# Nanobody substitutions against small ribosomal subunit protein mS25

The target is small ribosomal subunit protein mS25 from Pocilloporidae: MNIHSGKIGRYAVQKTIEHLKRCNVVLDQNVKEMRINIPKPEPRGAERFFYENVPQLKFKNPHVEFSGSQNQSEQAELLIKFSDERQERILLAEKEPSQIMQEVVKNAAATSSSE

The starting nanobody, numbered sequentially along its chain: QVQLVESGGGLVQAGGSLRLSCAASGLLFSIYNMAWFRRAPGKEREFVAAIDWIGDSTYYADSVKGRFTISRDHAKNTVSLQMNSLRPEDTAVYYCAAGSGSRLTPEALTRGYSYWGQGTRVTVSA

Structure prediction before any mutation:
Amino acid sequence: MNIHSGKIGRYAVQKTIEHLKRCNVVLDQNVKEMRINIPKPEPRGAERFFYENVPQLKFKNPHVEFSGSQNQSEQAELLIKFSDERQERILLAEKEPSQIMQEVVKNAAATSSSE
Amino acid sequence: QVQLVESGGGLVQAGGSLRLSCAASGLLFSIYNMAWFRRAPGKEREFVAAIDWIGDSTYYADSVKGRFTISRDHAKNTVSLQMNSLRPEDTAVYYCAAGSGSRLTPEALTRGYSYWGQGTRVTVSA
Repeated sequence: MNIHSGKIGRYAVQKTIEHLKRCNVVLDQNVKEMRINIPKPEPRGAERFFYENVPQLKFKNPHVEFSGSQNQSEQAELLIKFSDERQERILLAEKEPSQIMQEVVKNAAATSSSE
Repeated sequence: QVQLVESGGGLVQAGGSLRLSCAASGLLFSIYNMAWFRRAPGKEREFVAAIDWIGDSTYYADSVKGRFTISRDHAKNTVSLQMNSLRPEDTAVYYCAAGSGSRLTPEALTRGYSYWGQGTRVTVSA
């Protein structure tokens, strides 16, 4: 019926969707899972990538299962699992979000995408 | 790991209201679908409400529709359940749950939740 929700709440959702749509990274159809581990103390770039860019990747690539952890016995890393059981590992320490995304594209972008 | 902590339970008279809150620890809140379930004494756990990981789609059990509202706050890493017009049959332990699936669908509302809180008790007196 008529909407009576708070304008701030609805506006925030619209801004979130606009942010999510800015990602043009299409992951290969054989990418099954991406798992990010960010042990404490969190590397700043990895933390920013998780907060800003992992949601964008998840939004753009609904075929991929995304998960995260803060396991102290593992290093800061992004593990990419493929449907053929191949795995690729991207180390996250001392990298900026743009550098992390470049490695994601290199290792996991769809073959028809060059960018 | 993801840790979920519920709060806001208590004793309330029928017709009253309560607001439950679920705080998620760590960085994981933004990519998880969130839900509330409840378990009354001697009964099986039942679905109450869910909100997808974006926050733009919500779902409710028929027994609570129109009375309960689920919402999430990405900045605070919390999900809330506003419970209005409470009835004695709403008495239960309420659990917050998180799942990593893609978008929620009506067929997947009750499955795929890997993380659960310990629960908060709600008692609605007649």

Every structure and effect described here comes from computational prediction rather than measurement.

## Round 1

What do L28A and G101N together do to predicted affinity? They reduce it. In the starting nanobody, Leu28 in CDR1 rests against target Phe50 and Gly68, while Gly101 in CDR3 makes a backbone hydrogen bond to target Lys58. The variant cannot be placed reliably. Lost hydrophobic bulk or a less flexible CDR3 could be responsible.

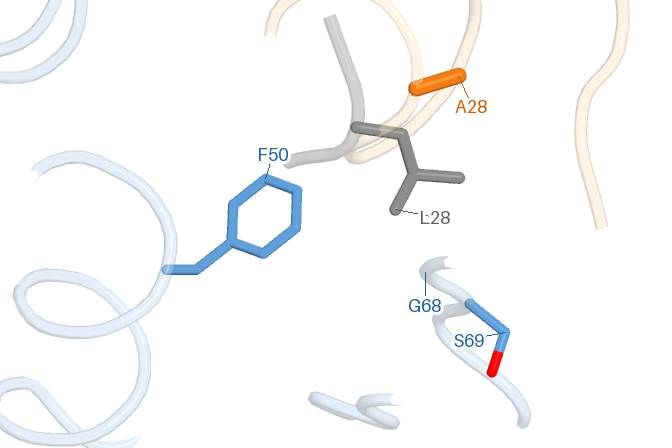
L28A beside target Phe50, Gly68 and Ser69, with the old side chain gray, the new one orange and target residues blue. Here and below, any dashes link polar atoms that lie close in one sampled model; the discussion ignores those that don't recur across predictions.

## Round 2

Is modelled binding tighter, looser or the same with S57D and Y113F? Looser. Neither binder position, in CDR2 and CDR3 respectively, keeps a steady hold on the target before or after. Yet the nanobody shifts, parting its Ile31 from target Lys58 and its Ile54 from target Leu20. The contacts do not explain the shift.

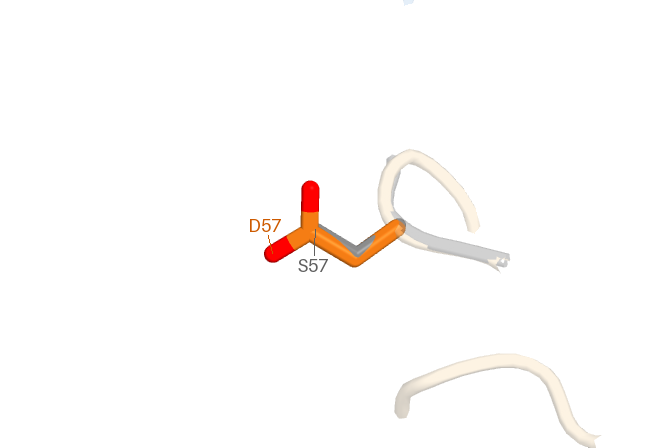
S57D, with the old binder overlaid on the new pose and no target residue near enough to draw.

## Round 3

Up, down or flat: where does predicted binding go after L27M and I31D? Far down. In the current lead's CDR1, Leu27 meets target Ile38, Glu47 and Phe50, and Ile31 meets target Phe50, Lys58, Phe66 and Ser67. No dependable pose emerges afterward. Burying a charged aspartate between aromatic rings is probably costly, though the methionine may contribute.

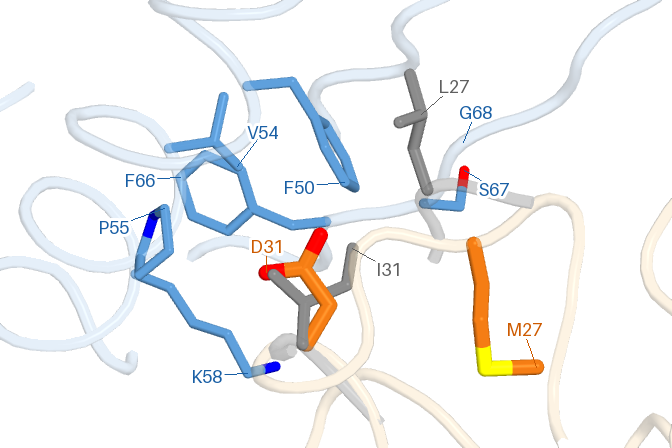
I31D and L27M overlaid on the earlier pose, near target Phe50, Lys58 and Phe66.

## Round 4

Do I31V and W53M bring stronger predicted binding than the current lead's? No, it weakens greatly. Binder Ile31 lies against target Phe50 and Phe66, and Trp53 in CDR2 covers target Pro55, Lys58 and Phe59. Both replacements are hydrophobic but smaller, and the variant's placement is uncertain, suggesting that size and shape matter at one or both sites.

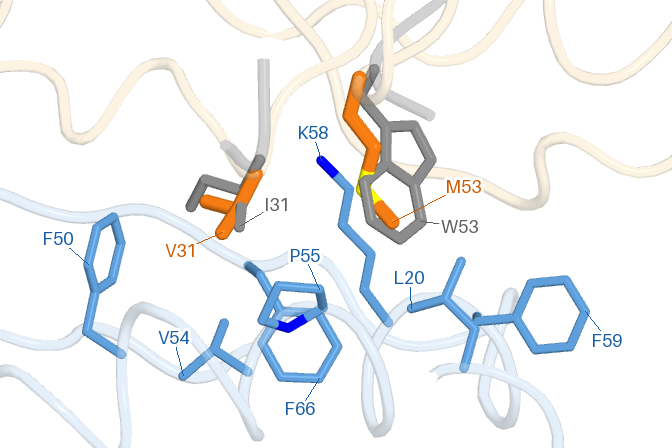
I31V and W53M among target Phe50, Pro55, Lys58, Phe59 and Phe66.

## Round 5

What does S100Y do to computed affinity? It lowers it sharply. Ser100 in the binder's CDR3 hydrogen-bonds to target Glu65 and makes a backbone hydrogen bond to target Lys58. With tyrosine there is no trustworthy pose. The hydroxyl survives, but at the end of a ring that may be too bulky for this polar spot.

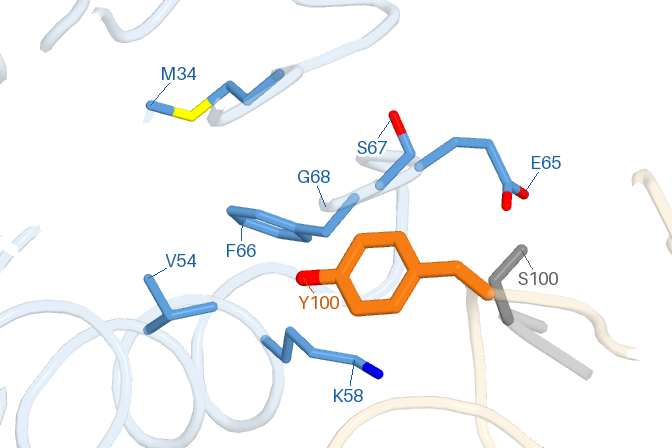
S100Y near target Lys58, Glu65, Phe66 and Ser67.

## Round 6

What is the verdict on W53V: tighter, looser or the same? Much looser, by prediction. Binder Trp53 spreads across target Pro55, Lys58 and Phe59, whereas the valine variant finds no convincing placement. This substitution isolates the tryptophan's importance, probably because a short, branched side chain cannot span the same surface as its broad rings.

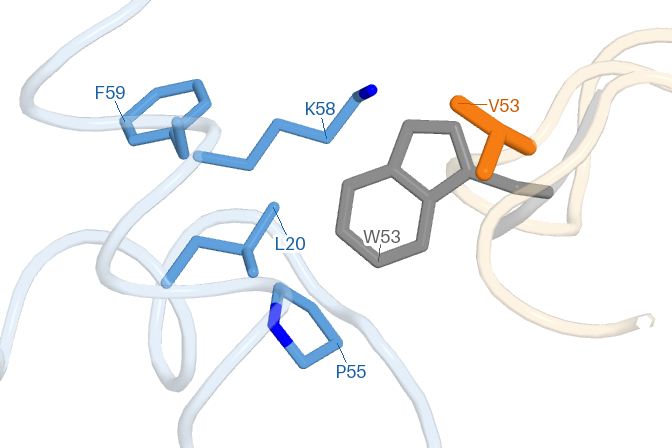
W53V facing target Leu20, Pro55, Lys58 and Phe59.

## Round 7

Does expected binding go up, go down or stay flat after S30L and Y113N? Up, and both substitutions carry forward into the current lead. In CDR1, Ser30 only grazes target Phe50, but Leu30 nestles against target Val13, Phe50, Tyr51 and Pro55. In CDR3, Asn113 brushes target Glu65, where Tyr113 has no lasting contact.

The pose also shifts. Binder Ile31, Tyr32 and Ser100 gain packing against target Val54, Ser67 and Glu65 respectively, while binder Ser100 and Gly101 lose their backbone hydrogen bonds to target Lys58. Leucine filling a hydrophobic patch is a plausible cause of the gain, but neither substitution is tested alone.

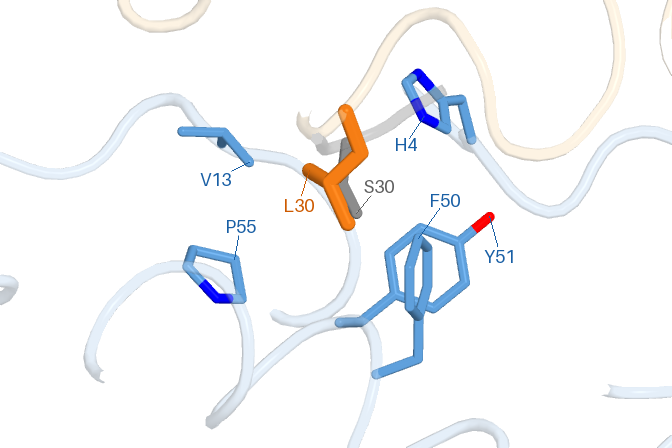
S30L beside target Val13, Phe50, Tyr51 and Pro55.

## Round 8

Do G26A and Y32V strengthen modelled binding over the current lead? No, it becomes far weaker. In CDR1, Gly26 has no stable target partner, but Tyr32 leans on target Ser67 and hydrogen-bonds to the backbone of target Gly68. The variant has no reliable pose. Valine's side chain cannot make that bond, which may explain the loss, although alanine could also constrain the loop.

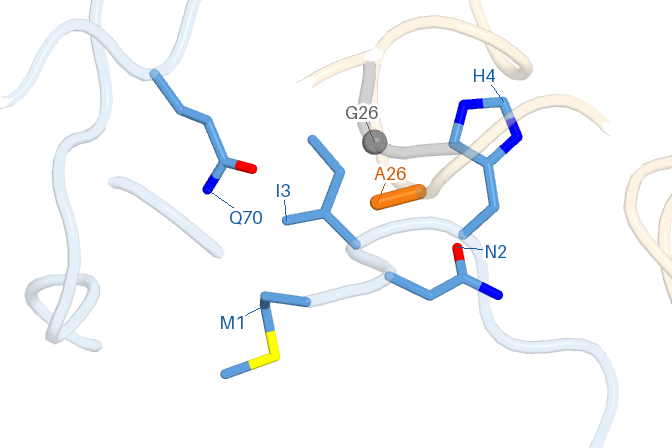
G26A overlaid on the earlier pose, near target Met1, Asn2, Ile3, His4 and Gln70.

## Round 9

How do F29Y and Y32V affect predicted affinity? They cut it severely. In CDR1, Phe29 has no consistent target contact and Tyr29 merely skims target Lys15, while Val32 gives up the tyrosine's hold on target Ser67 and Gly68. Binder Ile31 also leaves target Val54, and target Glu65 loses its packing with binder Ser100 and a salt bridge with binder Arg111. Y32V is the shared suspect with round 8, though it is not isolated.

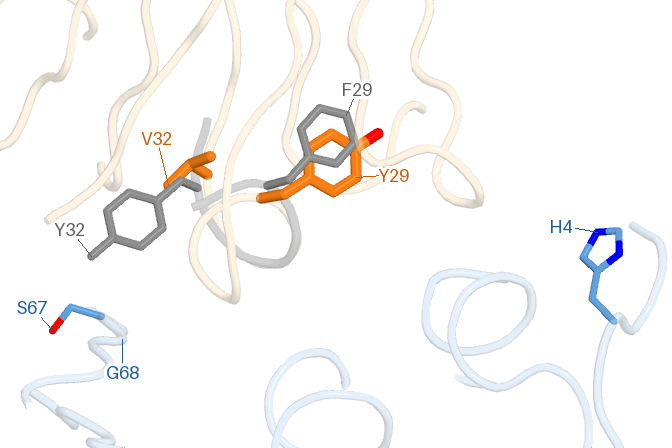
Y32V and F29Y with target His4, Ser67 and Gly68.

## Round 10

Tighter, looser or the same: what is predicted for Y32S alone? Far looser. Serine loses the binder tyrosine's contacts with target Ser67 and Gly68, presumably because its hydroxyl cannot reach as far. Binder Ser100 trades its hold on target Glu65 for packing against Ser67, and binder Ile31 gains a backbone hydrogen bond to target Lys58, but these do not compensate.

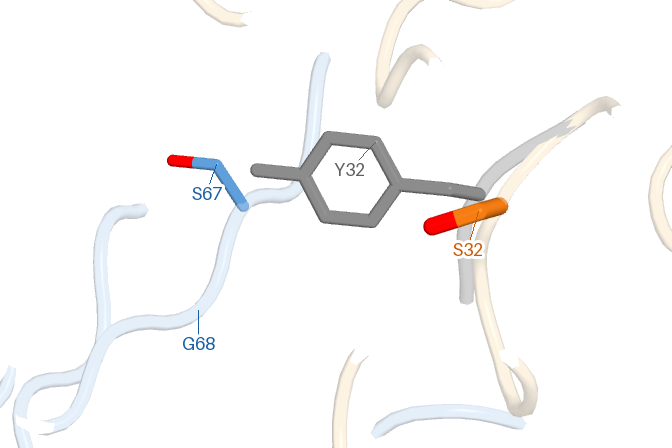
Y32S beside target Ser67 and Gly68.

## Round 11

Is computed binding up, down or flat after G26L and G101R? Steeply down. Binder Gly26 makes no steady contact, and Gly101 lightly touches target Lys58 and Glu65. Although arginine could in principle pair with that glutamate, the variant cannot be positioned with confidence. Large side chains may crowd or distort either loop.

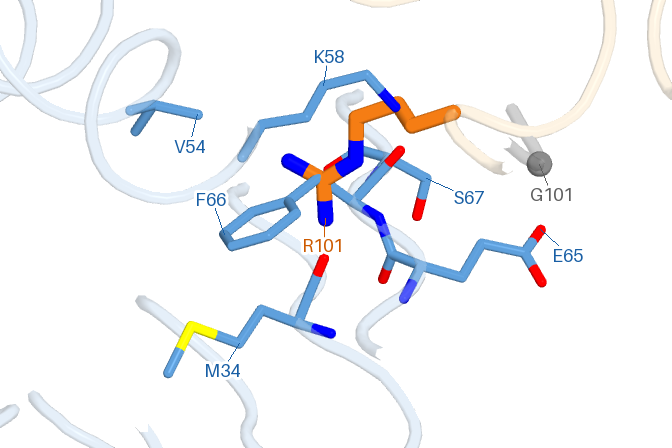
G101R overlaid on the earlier pose, near target Lys58, Glu65 and Phe66.

## Round 12

Does G101A give stronger predicted binding than the current lead? No, the two are about equal, so glycine stays. Binder Gly101 grazes target Lys58 and Glu65, and Ala101 grazes only Glu65. There seems to be room for a methyl group here, but little for it to grip.

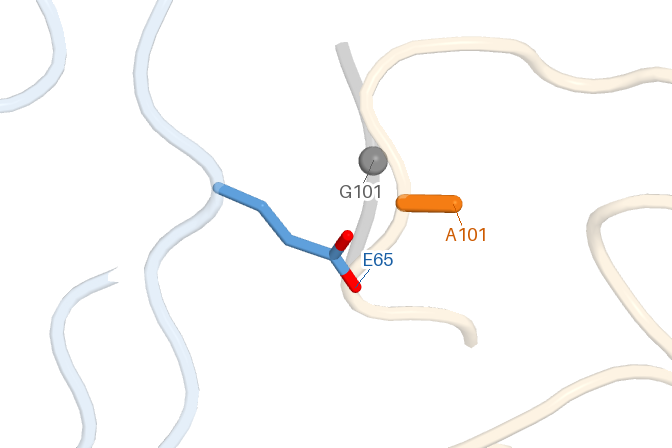
G101A next to target Glu65.

## Round 13

What happens to expected affinity with L30N and S100G? It falls a long way. Binder Leu30 sits among target Val13, Phe50, Tyr51 and Pro55, and Ser100 both touches and hydrogen-bonds to target Glu65. The variant yields no credible pose. A polar amide probably suits the hydrophobic patch poorly, and glycine lacks serine's hydroxyl, so either could contribute.

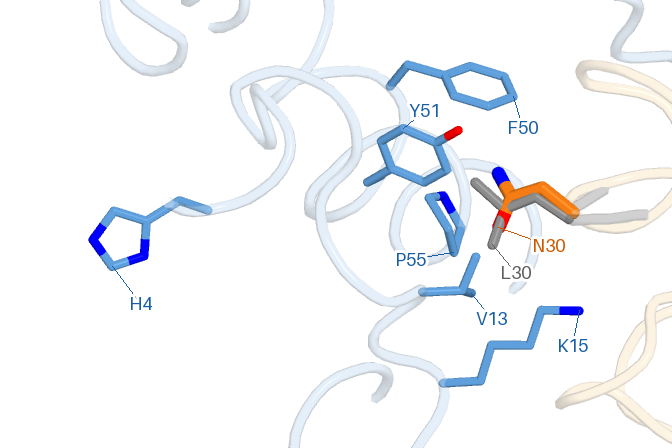
L30N among target Val13, Phe50, Tyr51 and Pro55.

## Round 14

Does Y32N leave modelled binding tighter, looser or the same? Looser. Binder Asn32 keeps neither the tyrosine's packing against target Ser67 nor its bond to the Gly68 backbone. Like serine, asparagine can hydrogen-bond but appears too short here. The contacts do not make clear why its penalty is milder.

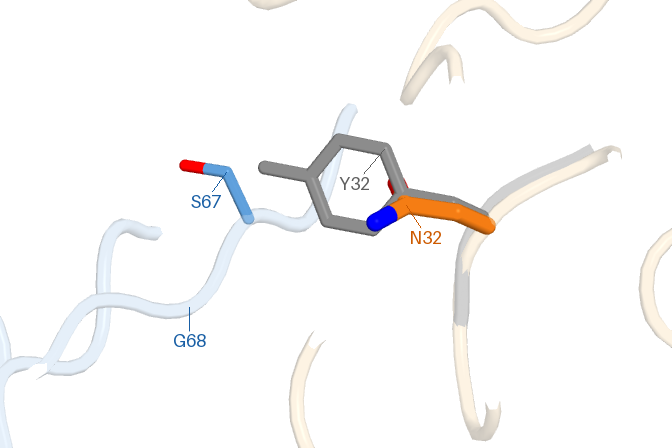
Y32N beside target Ser67 and Gly68.

## Round 15

Up, down or flat: how does predicted binding move with L28I? Up, and isoleucine joins the current lead. Binder Leu28, though engaged in the starting design, has no steady target contact in the round 7 design. Ile28 settles against target Phe50, Gly68 and Ser69. Binder Val2, Ile31 and Ser100 also gain packing against target Gln70, Pro55 and Ser67 respectively. The two side chains are the same size, so branching nearer the backbone probably fits this pose better.

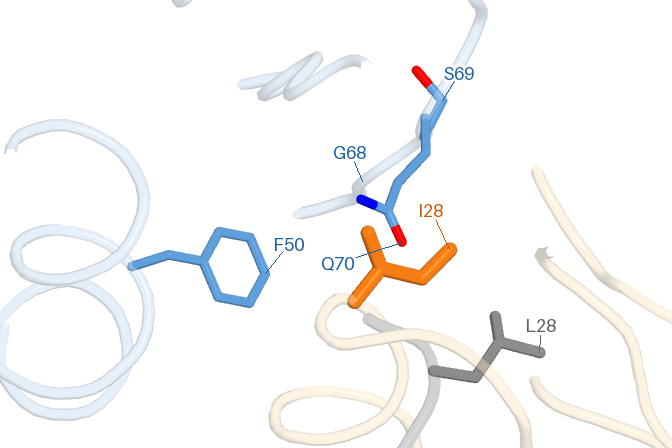
L28I near target Phe50, Gly68, Ser69 and Gln70, with the old binder overlaid on the new pose.

## Round 16

Do I28F and Y32S improve on the current lead's computed binding? No, it weakens drastically. Binder Phe28 keeps isoleucine's contacts with target Phe50, Gly68 and Ser69 and adds Gln70, but Ser32 lets go of target Ser67 and Gly68. Binder Val2 also leaves target Gln70, and binder Tyr115 loses its hydrogen bond to the Gly68 backbone. Given round 10, Y32S could account for the drop, leaving phenylalanine's own effect unknown.

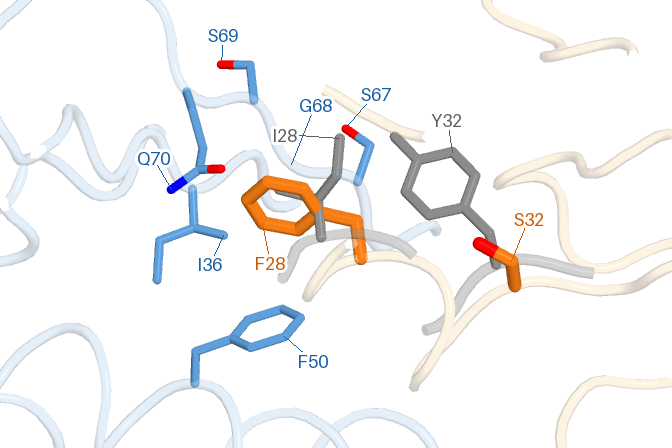
I28F and Y32S with target Phe50, Ser67, Gly68, Ser69 and Gln70.

## Round 17

What does I28S do to predicted affinity? It reduces it greatly. Where binder Ile28 fits against target Phe50, Gly68 and Ser69, serine scarcely reaches the first two. Binder Val2 and Ile31 lose target Gln70 and Pro55 respectively, and binder Tyr32 loses its bond to target Gly68, although Ser100 regains a backbone bond to target Lys58. Hydrophobic bulk at position 28 seems to support the surrounding contacts too.

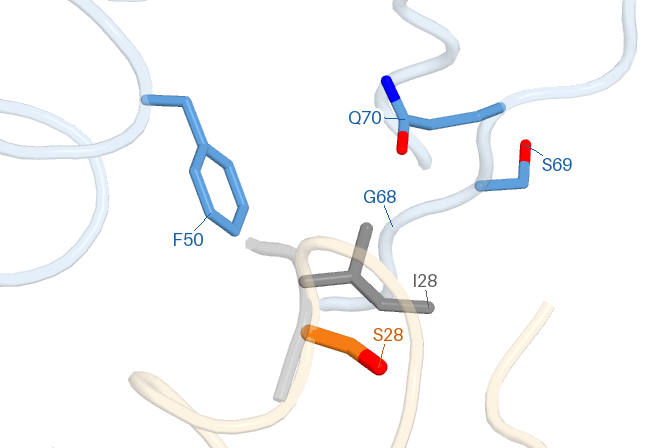
I28S beside target Phe50, Gly68, Ser69 and Gln70.

## What does this target want from a binder?

The best design carries L28I, S30L and Y113N. It has a confidently modelled interface and is predicted to bind far better than the starting nanobody.

Its sequence is: QVQLVESGGGLVQAGGSLRLSCAASGLIFLIYNMAWFRRAPGKEREFVAAIDWIGDSTYYADSVKGRFTISRDHAKNTVSLQMNSLRPEDTAVYYCAAGSGSRLTPEALTRGNSYWGQGTRVTVSA

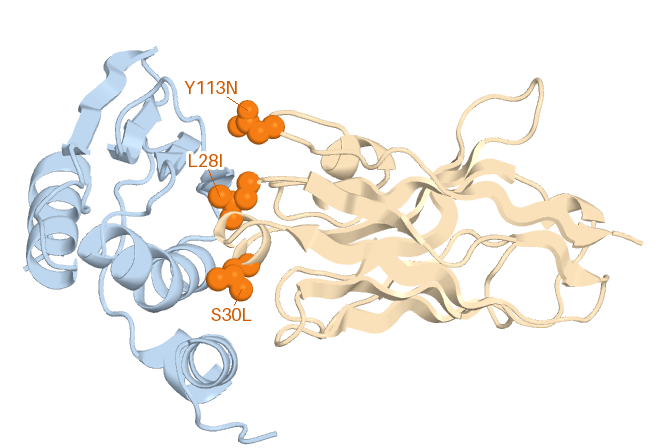
The whole final complex, with the target pale blue, the binder pale orange and the L28I, S30L and Y113N side chains as orange spheres.

The predictions favor a hydrophobic CDR1, with Leu27, Ile28, Leu30 and Ile31 gathered around target Phe50. In CDR2, the broad rings of Trp53 join Ile54 against target Leu20 and Phe59. Along the target strand from Glu65 to Gly68, the predictions favor hydrogen-bonding side chains of suitable reach: a small Ser100 for Glu65, and the longer Tyr32 and Tyr115 for the Gly68 backbone, with binder Asn113 resting against Ser67.

Single substitutions give the clearest support to binder Ile28, Tyr32, Trp53 and Ser100. The predictions argue against shrinking the first three or putting a bulky ring at position 100. Paired substitutions also suggest, less firmly, avoiding polar or charged side chains at binder positions 30 and 31 and anything larger than alanine at position 101.